The target is a bacterial NTPase.

Target sequence: MKSVNILLTGNPGVGKTTLIQKIIAQINQPAIGFYTVEIRQGRNRVGFEIVTLDGQRGILAHQDFHSSFRVGKYGVNLIDLENIGVVALQKGLQSDSLIVVDEIGKMELFSQKFQKVIWMILDSSNPFLATVTKRPNSVATRIKARKDVQLYEITKSNRNEMVERIVAEICSNKPI

Starting minibinder sequence: QPLTPEQRAAARERLEQVIRIYRKIRREGKGEEALRAFRSYFRAQAARYRRKGEPELVALLEEALRE

Every structure and binding outcome described here is computed, and none is measured.

## Variant 1: position 38

Replacing F with Y at position 38, in the binder's second helix, gives a far poorer predicted binder than the starting design, our first reference. F38 rests against target I59 and H62, whereas the variant cannot be placed reliably on the target. Tyrosine adds only a hydroxyl, so this spot may lack room or a hydrogen-bond partner for it. F38 stays.

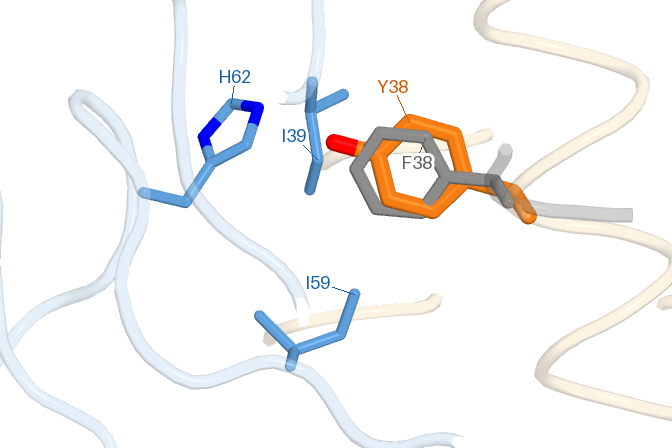
F to Y at position 38 beside target I39, I59 and H62, with the old side chain in gray, the new one in orange and target residues in blue. Throughout, dashed lines are the polar contacts of just the one model drawn; the discussion ignores those that don't recur across predictions.

## Variant 2: position 29

With G to N at position 29, in a binder loop, the design comes out behind in the prediction. Neither residue keeps up a contact with the target, so contacts do not explain the loss. Glycine allows unusual backbone angles, which this loop may need, and it is retained.

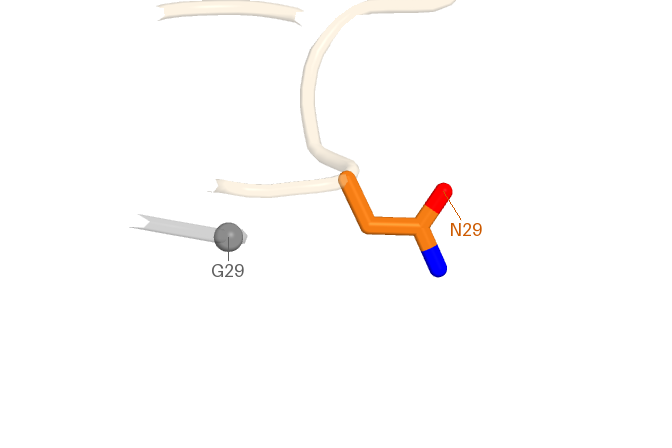
G to N at position 29, with no target residue near enough to be drawn.

## Variant 3: positions 40 and 44

Two replacements in the second helix, S to R at position 40 and A to S at position 44, make a far better predicted binder. The old residues only graze target R57, while both new ones lie against it. Binder R40 also forms a salt bridge with target E49, and binder S44 hydrogen-bonds to the backbone of R57.

These gains apparently outweigh the cost of bringing two positive arginines together, though neither replacement can be credited alone. The pair is carried forward in the new reference.

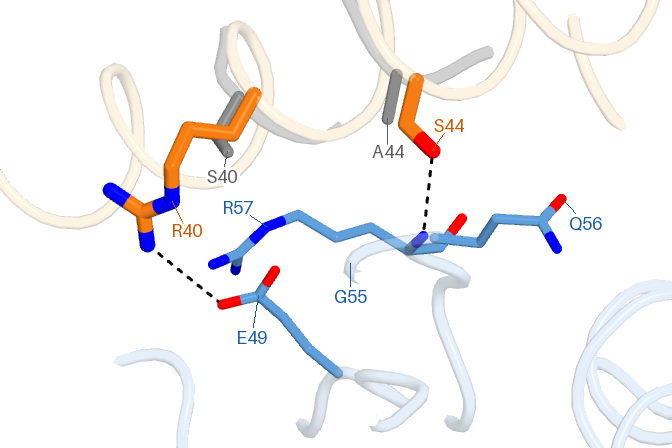
S to R at position 40 and A to S at position 44, with target E49, G55, Q56 and R57.

## Variant 4: position 21

The variant with I to H at position 21, in the first helix, falls far behind in the prediction. I21 nestles among target H62, D64 and F65, and with histidine no dependable binding arrangement emerges. A flat, polar ring is probably a poor substitute for a branched hydrocarbon here. The reference stands.

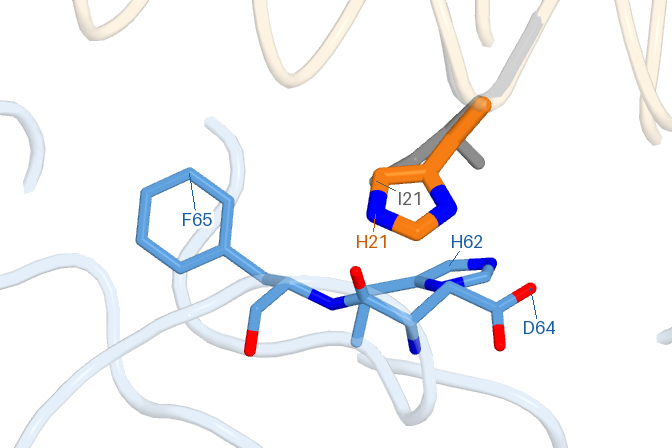
I to H at position 21, overlaid on the reference pose beside target H62, D64 and F65.

## Variant 5: position 45

Changing Q to H at position 45, in the second helix, yields a poorer predicted binder. Histidine preserves glutamine's hydrogen bond to the backbone of target R57 and adds contact with target I84. Elsewhere, however, binder R14 and V18 lose their packing against target F65, and binder F38 parts from target I59. Accommodating the ring may shift the binder away from these hydrophobic contacts, and Q45 is kept.

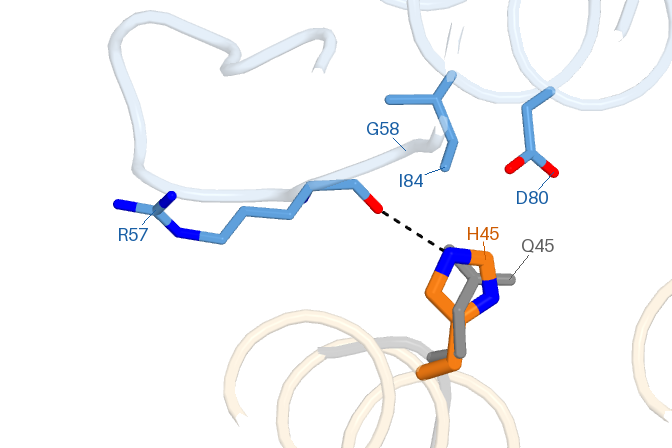
Q to H at position 45, with target R57, G58, D80 and I84.

## Variant 6: positions 21 and 28

Combining I to S at position 21 with E to V at position 28, both in the first helix, leaves the design far behind in the prediction. In the reference, I21 meets target H62, D64 and F65, while E28 merely brushes target Q41. The variant has no trustworthy placement to compare. Losing isoleucine's nonpolar bulk is the likelier cause, given variant 4, but valine's effect is not separated. Both replacements are dropped.

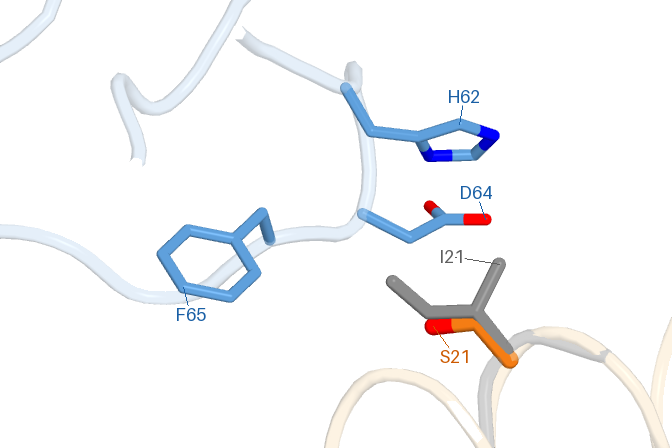
I to S at position 21, overlaid on the reference pose beside target H62, D64 and F65.

## Variant 7: positions 10 and 17

A to G at position 10 and Q to R at position 17, in the first helix, together give a poorer predicted binder. Glycine gives up alanine's faint touch on target I79. Arginine retains glutamine's contact with target F65 and its hydrogen bond to the backbone of target H66, but no longer lies against H66.

Binder K30 and A37 gain contacts with target Q41 and I39, respectively, while binder R14 and V18 lose F65. The lost packing or glycine's tendency to loosen helices could be responsible. Neither replacement is kept.

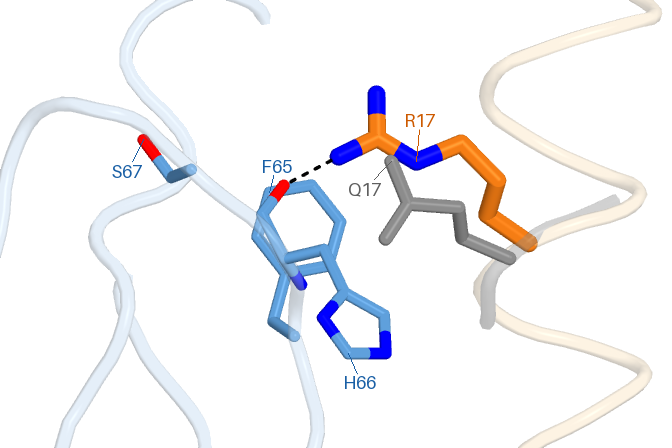
Q to R at position 17, with target F65, H66 and S67.

## Variant 8: positions 25 and 40

The prediction puts I to A at position 25, paired with R to S at position 40, far behind the reference. In the first helix, I25 leans on target Q41, which alanine scarcely reaches. Serine forfeits the salt bridge to target E49 and most of the contact with target R57. Binder Y41 and Q45 also lose R57 and binder F38 loses target H62, although binder K30 picks up Q41.

This fits an important role for binder R40 without isolating it. The reference is unchanged.

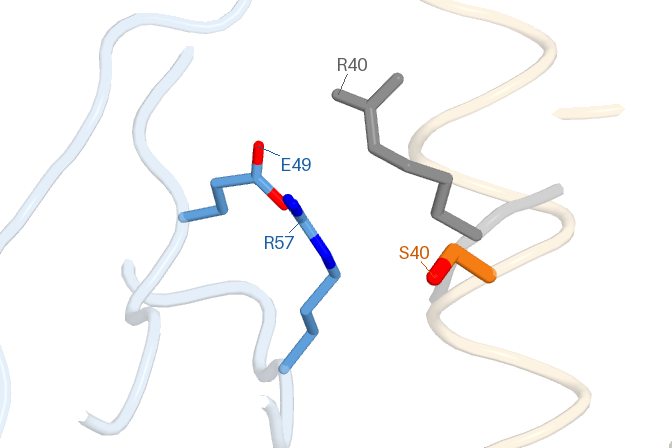
R to S at position 40, with target E49 and R57.

## Variant 9: position 25

On its own, I to T at position 25 produces a better predicted binder. Threonine only skims target Q41, where isoleucine makes fuller contact. Binder K24 now settles against target D64, and binder F38 loses target H62.

These contacts do not clearly explain the gain, though a small polar side chain may suit the polar surroundings. Since looser contact with Q41 is tolerated here, the loss of binder R40 becomes the stronger suspect in variant 8. T25 joins the reference.

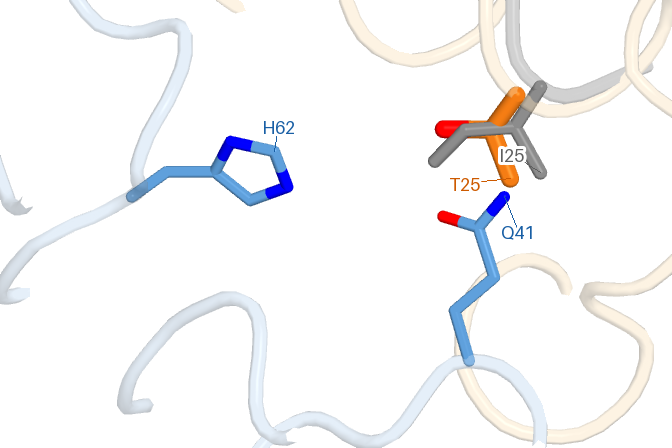
I to T at position 25, with target Q41 and H62.

## Variant 10: position 14

With R to M at position 14, in the first helix, the design comes out ahead in the prediction. R14 lies along target N77, I79 and D80 and forms a salt bridge with D80. Methionine gives up the bridge, keeps all three neighbors and adds target F65. Meanwhile, binder Q45 moves its hydrogen bond from the backbone of target R57 to D80, binder R48 meets target I84, and binder K24 loses its packing against target D64.

A flexible, nonpolar chain plausibly suits the surface around F65 and I79 better than a charged one. M14 is carried forward.

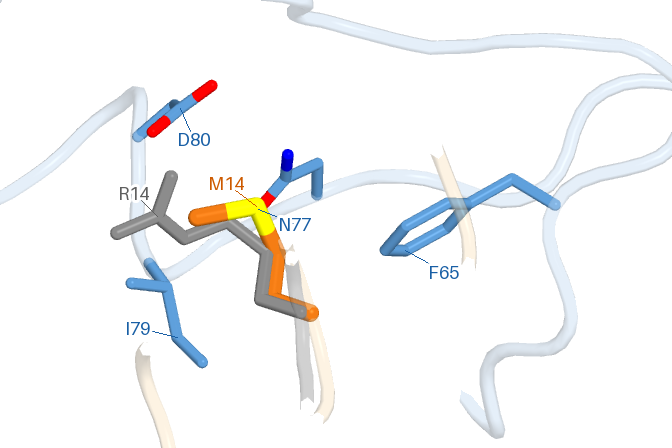
R to M at position 14, with target F65, N77, I79 and D80.

## Variant 11: positions 41 and 48

In the second helix, Y to W at position 41 with R to Y at position 48 makes a poorer predicted binder. Y41 spans target R57, G58, I59 and D80 and hydrogen-bonds to D80. Tryptophan keeps all of this except R57. Y48 retains arginine's contact with target I84 and adds packing and a hydrogen bond with target N83.

Binder Q45 and R51 gain hydrogen bonds too, so a richer set of contacts is no guarantee of improvement. The larger ring at position 41 may fit less well, but the cause is unresolved. Both replacements are discarded.

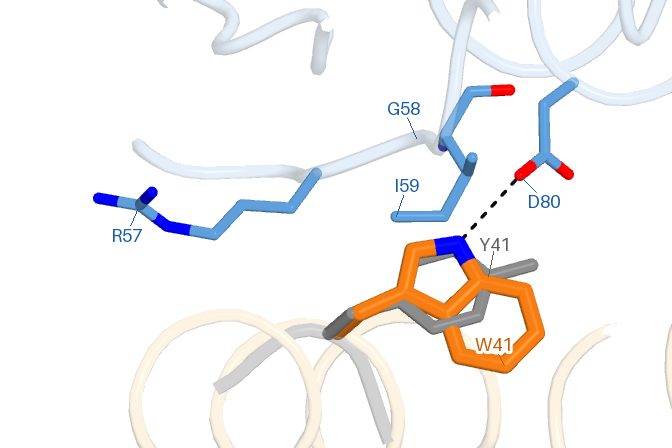
Y to W at position 41, with target R57, G58, I59 and D80.

## Variant 12: positions 41 and 51

Y to K at position 41 plus R to Q at position 51, also in the second helix, comes out behind in the prediction. Lysine still runs along target R57, G58 and I59, and trades tyrosine's packing and hydrogen bond with target D80 for a salt bridge. Q51 loses arginine's marginal contact with target Q56.

Binder S44 and Q45 gain hydrogen bonds to Q56, but Q45 releases D80, and the backbone hydrogen bond between binder A34 and target R40 disappears. Tyrosine may seat this helix best, although it is never replaced alone. The reference holds.

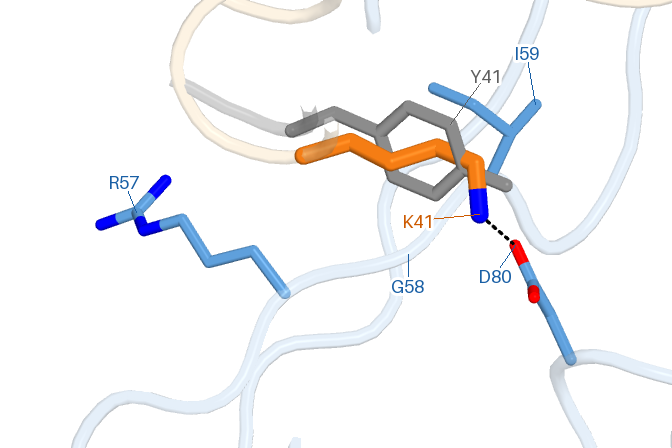
Y to K at position 41, with target R57, G58, I59 and D80.

## Variant 13: position 18

A poorer predicted binder results from V to P at position 18, in the first helix. Valine sits against target F65, which proline hardly reaches. Binder M14 also loses target N77 and D80, and new contacts with target H62 and D64 do not compensate. Proline lacks the backbone NH used in helical hydrogen bonding and probably distorts this stretch. V18 remains.

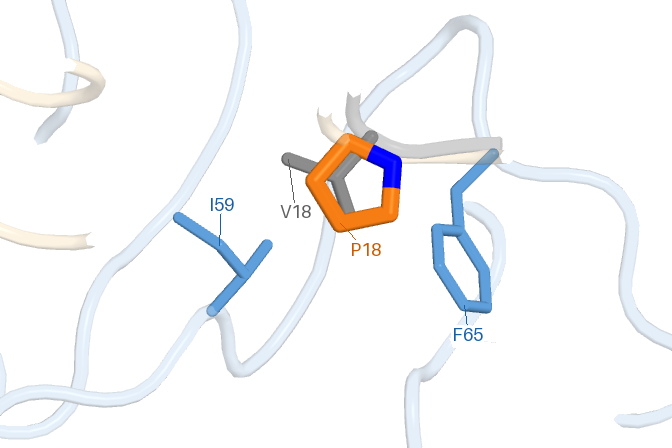
V to P at position 18, with target I59 and F65.

## Variant 14: position 28

Replacing E with D at position 28 leaves the design about level in the prediction. E28 hydrogen-bonds to target Q41, while the shorter aspartate makes only glancing contact. That bond seems to contribute little, perhaps because water competes for it. The reference keeps E28.

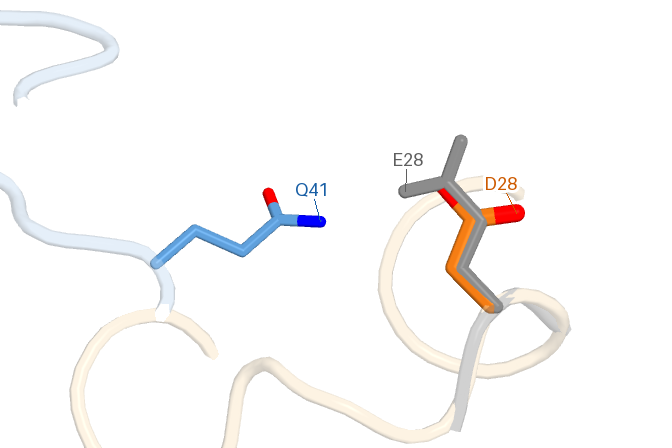
E to D at position 28, with target Q41.

## Variant 15: position 10

A to V at position 10 gives a predicted binder roughly equal to the reference. Valine turns alanine's slight touch on target I79 into real packing, but this extra contact may be too peripheral to matter. A10 is retained.

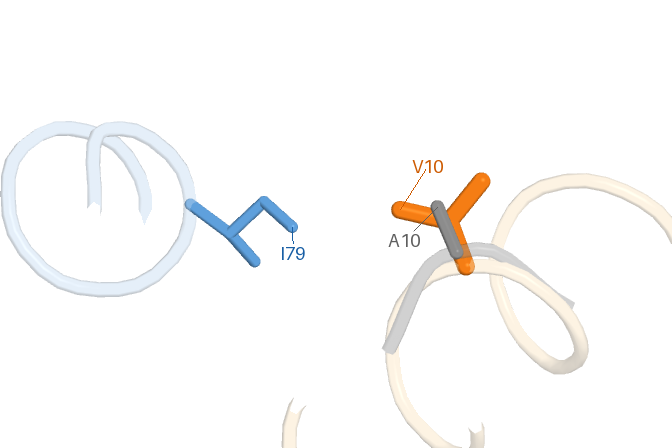
A to V at position 10, with target I79.

## Variant 16: position 21

The variant carrying I to E at position 21 is a far poorer predicted binder. Isoleucine's fit against target H62, D64 and F65 gives way to an uncertain placement of the binder. Glutamate would put a negative charge near D64, but histidine and serine also accompany large losses, so the shared cause is probably the missing hydrophobic side chain. I21 stays.

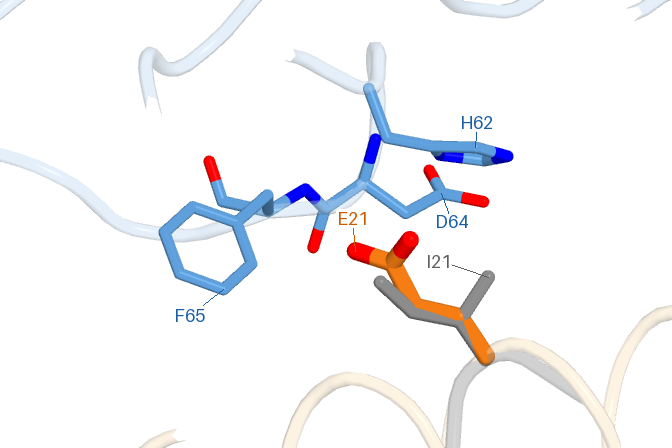
I to E at position 21, overlaid on the reference pose beside target H62, D64 and F65.

## Variant 17: positions 33 and 51

Together, E to R at position 33 and R to H at position 51, in the second helix, come out about even with the reference in the prediction. E33 only grazes target R40, whereas arginine lies against it and hydrogen-bonds to the backbone of target G42. H51 loses a faint contact with target Q56, and binder K24 and K30 gain contacts with target D64 and G42, respectively. Repulsion between binder R33 and target R40 may offset the gains. Neither replacement is adopted.

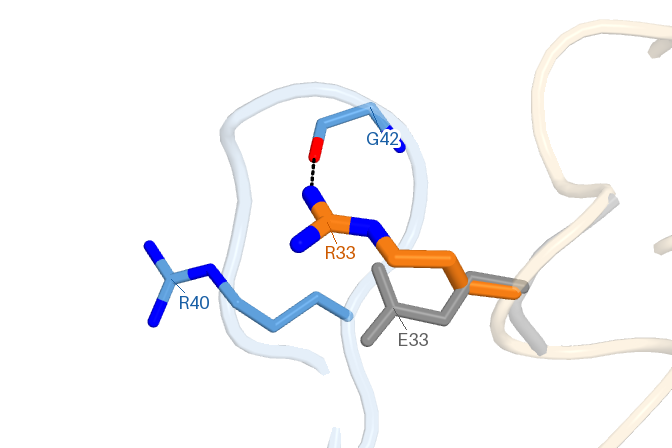
E to R at position 33, with target R40 and G42.

## Variant 18: position 17

Changing Q to E at position 17 leaves predicted binding essentially unchanged. Glutamate keeps glutamine's packing against target F65 and H66 and its hydrogen bond to the H66 backbone, and adds one to the H66 side chain. Binder R20 and K24 also gain contacts with target D64. The shape common to both residues may matter more than charge here. Q17 is kept.

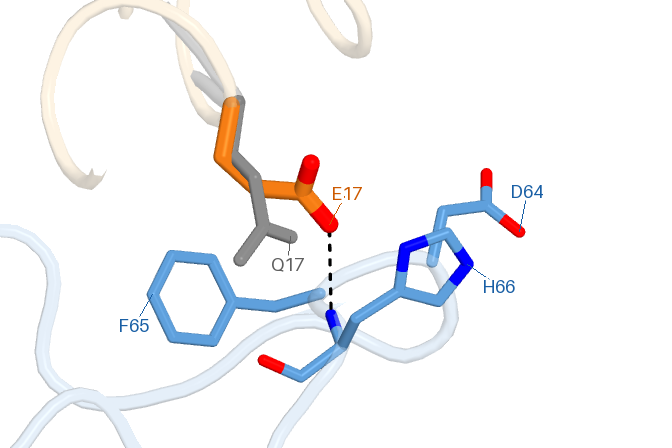
Q to E at position 17, with target D64, F65 and H66.

## What the predictions favor

The best design is variant 10, a far better predicted binder than the start, with a confidently modelled interface. It carries R to M at position 14, I to T at position 25, S to R at position 40 and A to S at position 44.

Final sequence: QPLTPEQRAAAREMLEQVIRIYRKTRREGKGEEALRAFRRYFRSQAARYRRKGEPELVALLEEALRE

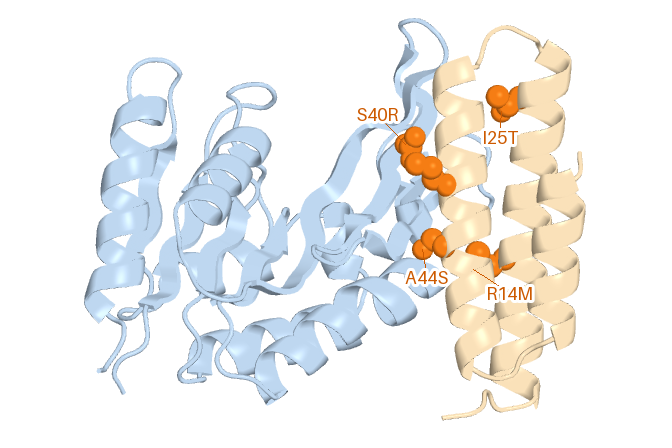
The final complex, with the target in pale blue, the binder in pale orange and side chains that differ from the start as orange spheres.

On the binder's first helix, the predictions favor nonpolar side chains around target F65: M14, V18 and especially I21. Glutamine or glutamate serves at position 17, and threonine is preferred to isoleucine at position 25.

On the second helix, they favor phenylalanine at position 38 against target I59 and, less certainly, tyrosine at position 41. Binder Y41 and Q45 supply hydrogen bonds to target D80. A long, positive R40 and a small, hydrogen-bonding S44 are favored as a pair opposite target E49 and R57.

The predictions argue against polar or charged residues at position 21, tyrosine at 38, histidine at 45, proline at 18 and asparagine in place of the loop glycine at 29. The replacements that add contacts at positions 10, 17 and 33 bring no clear predicted benefit, so preserving the hydrophobic contacts and the R40 and S44 pair comes first.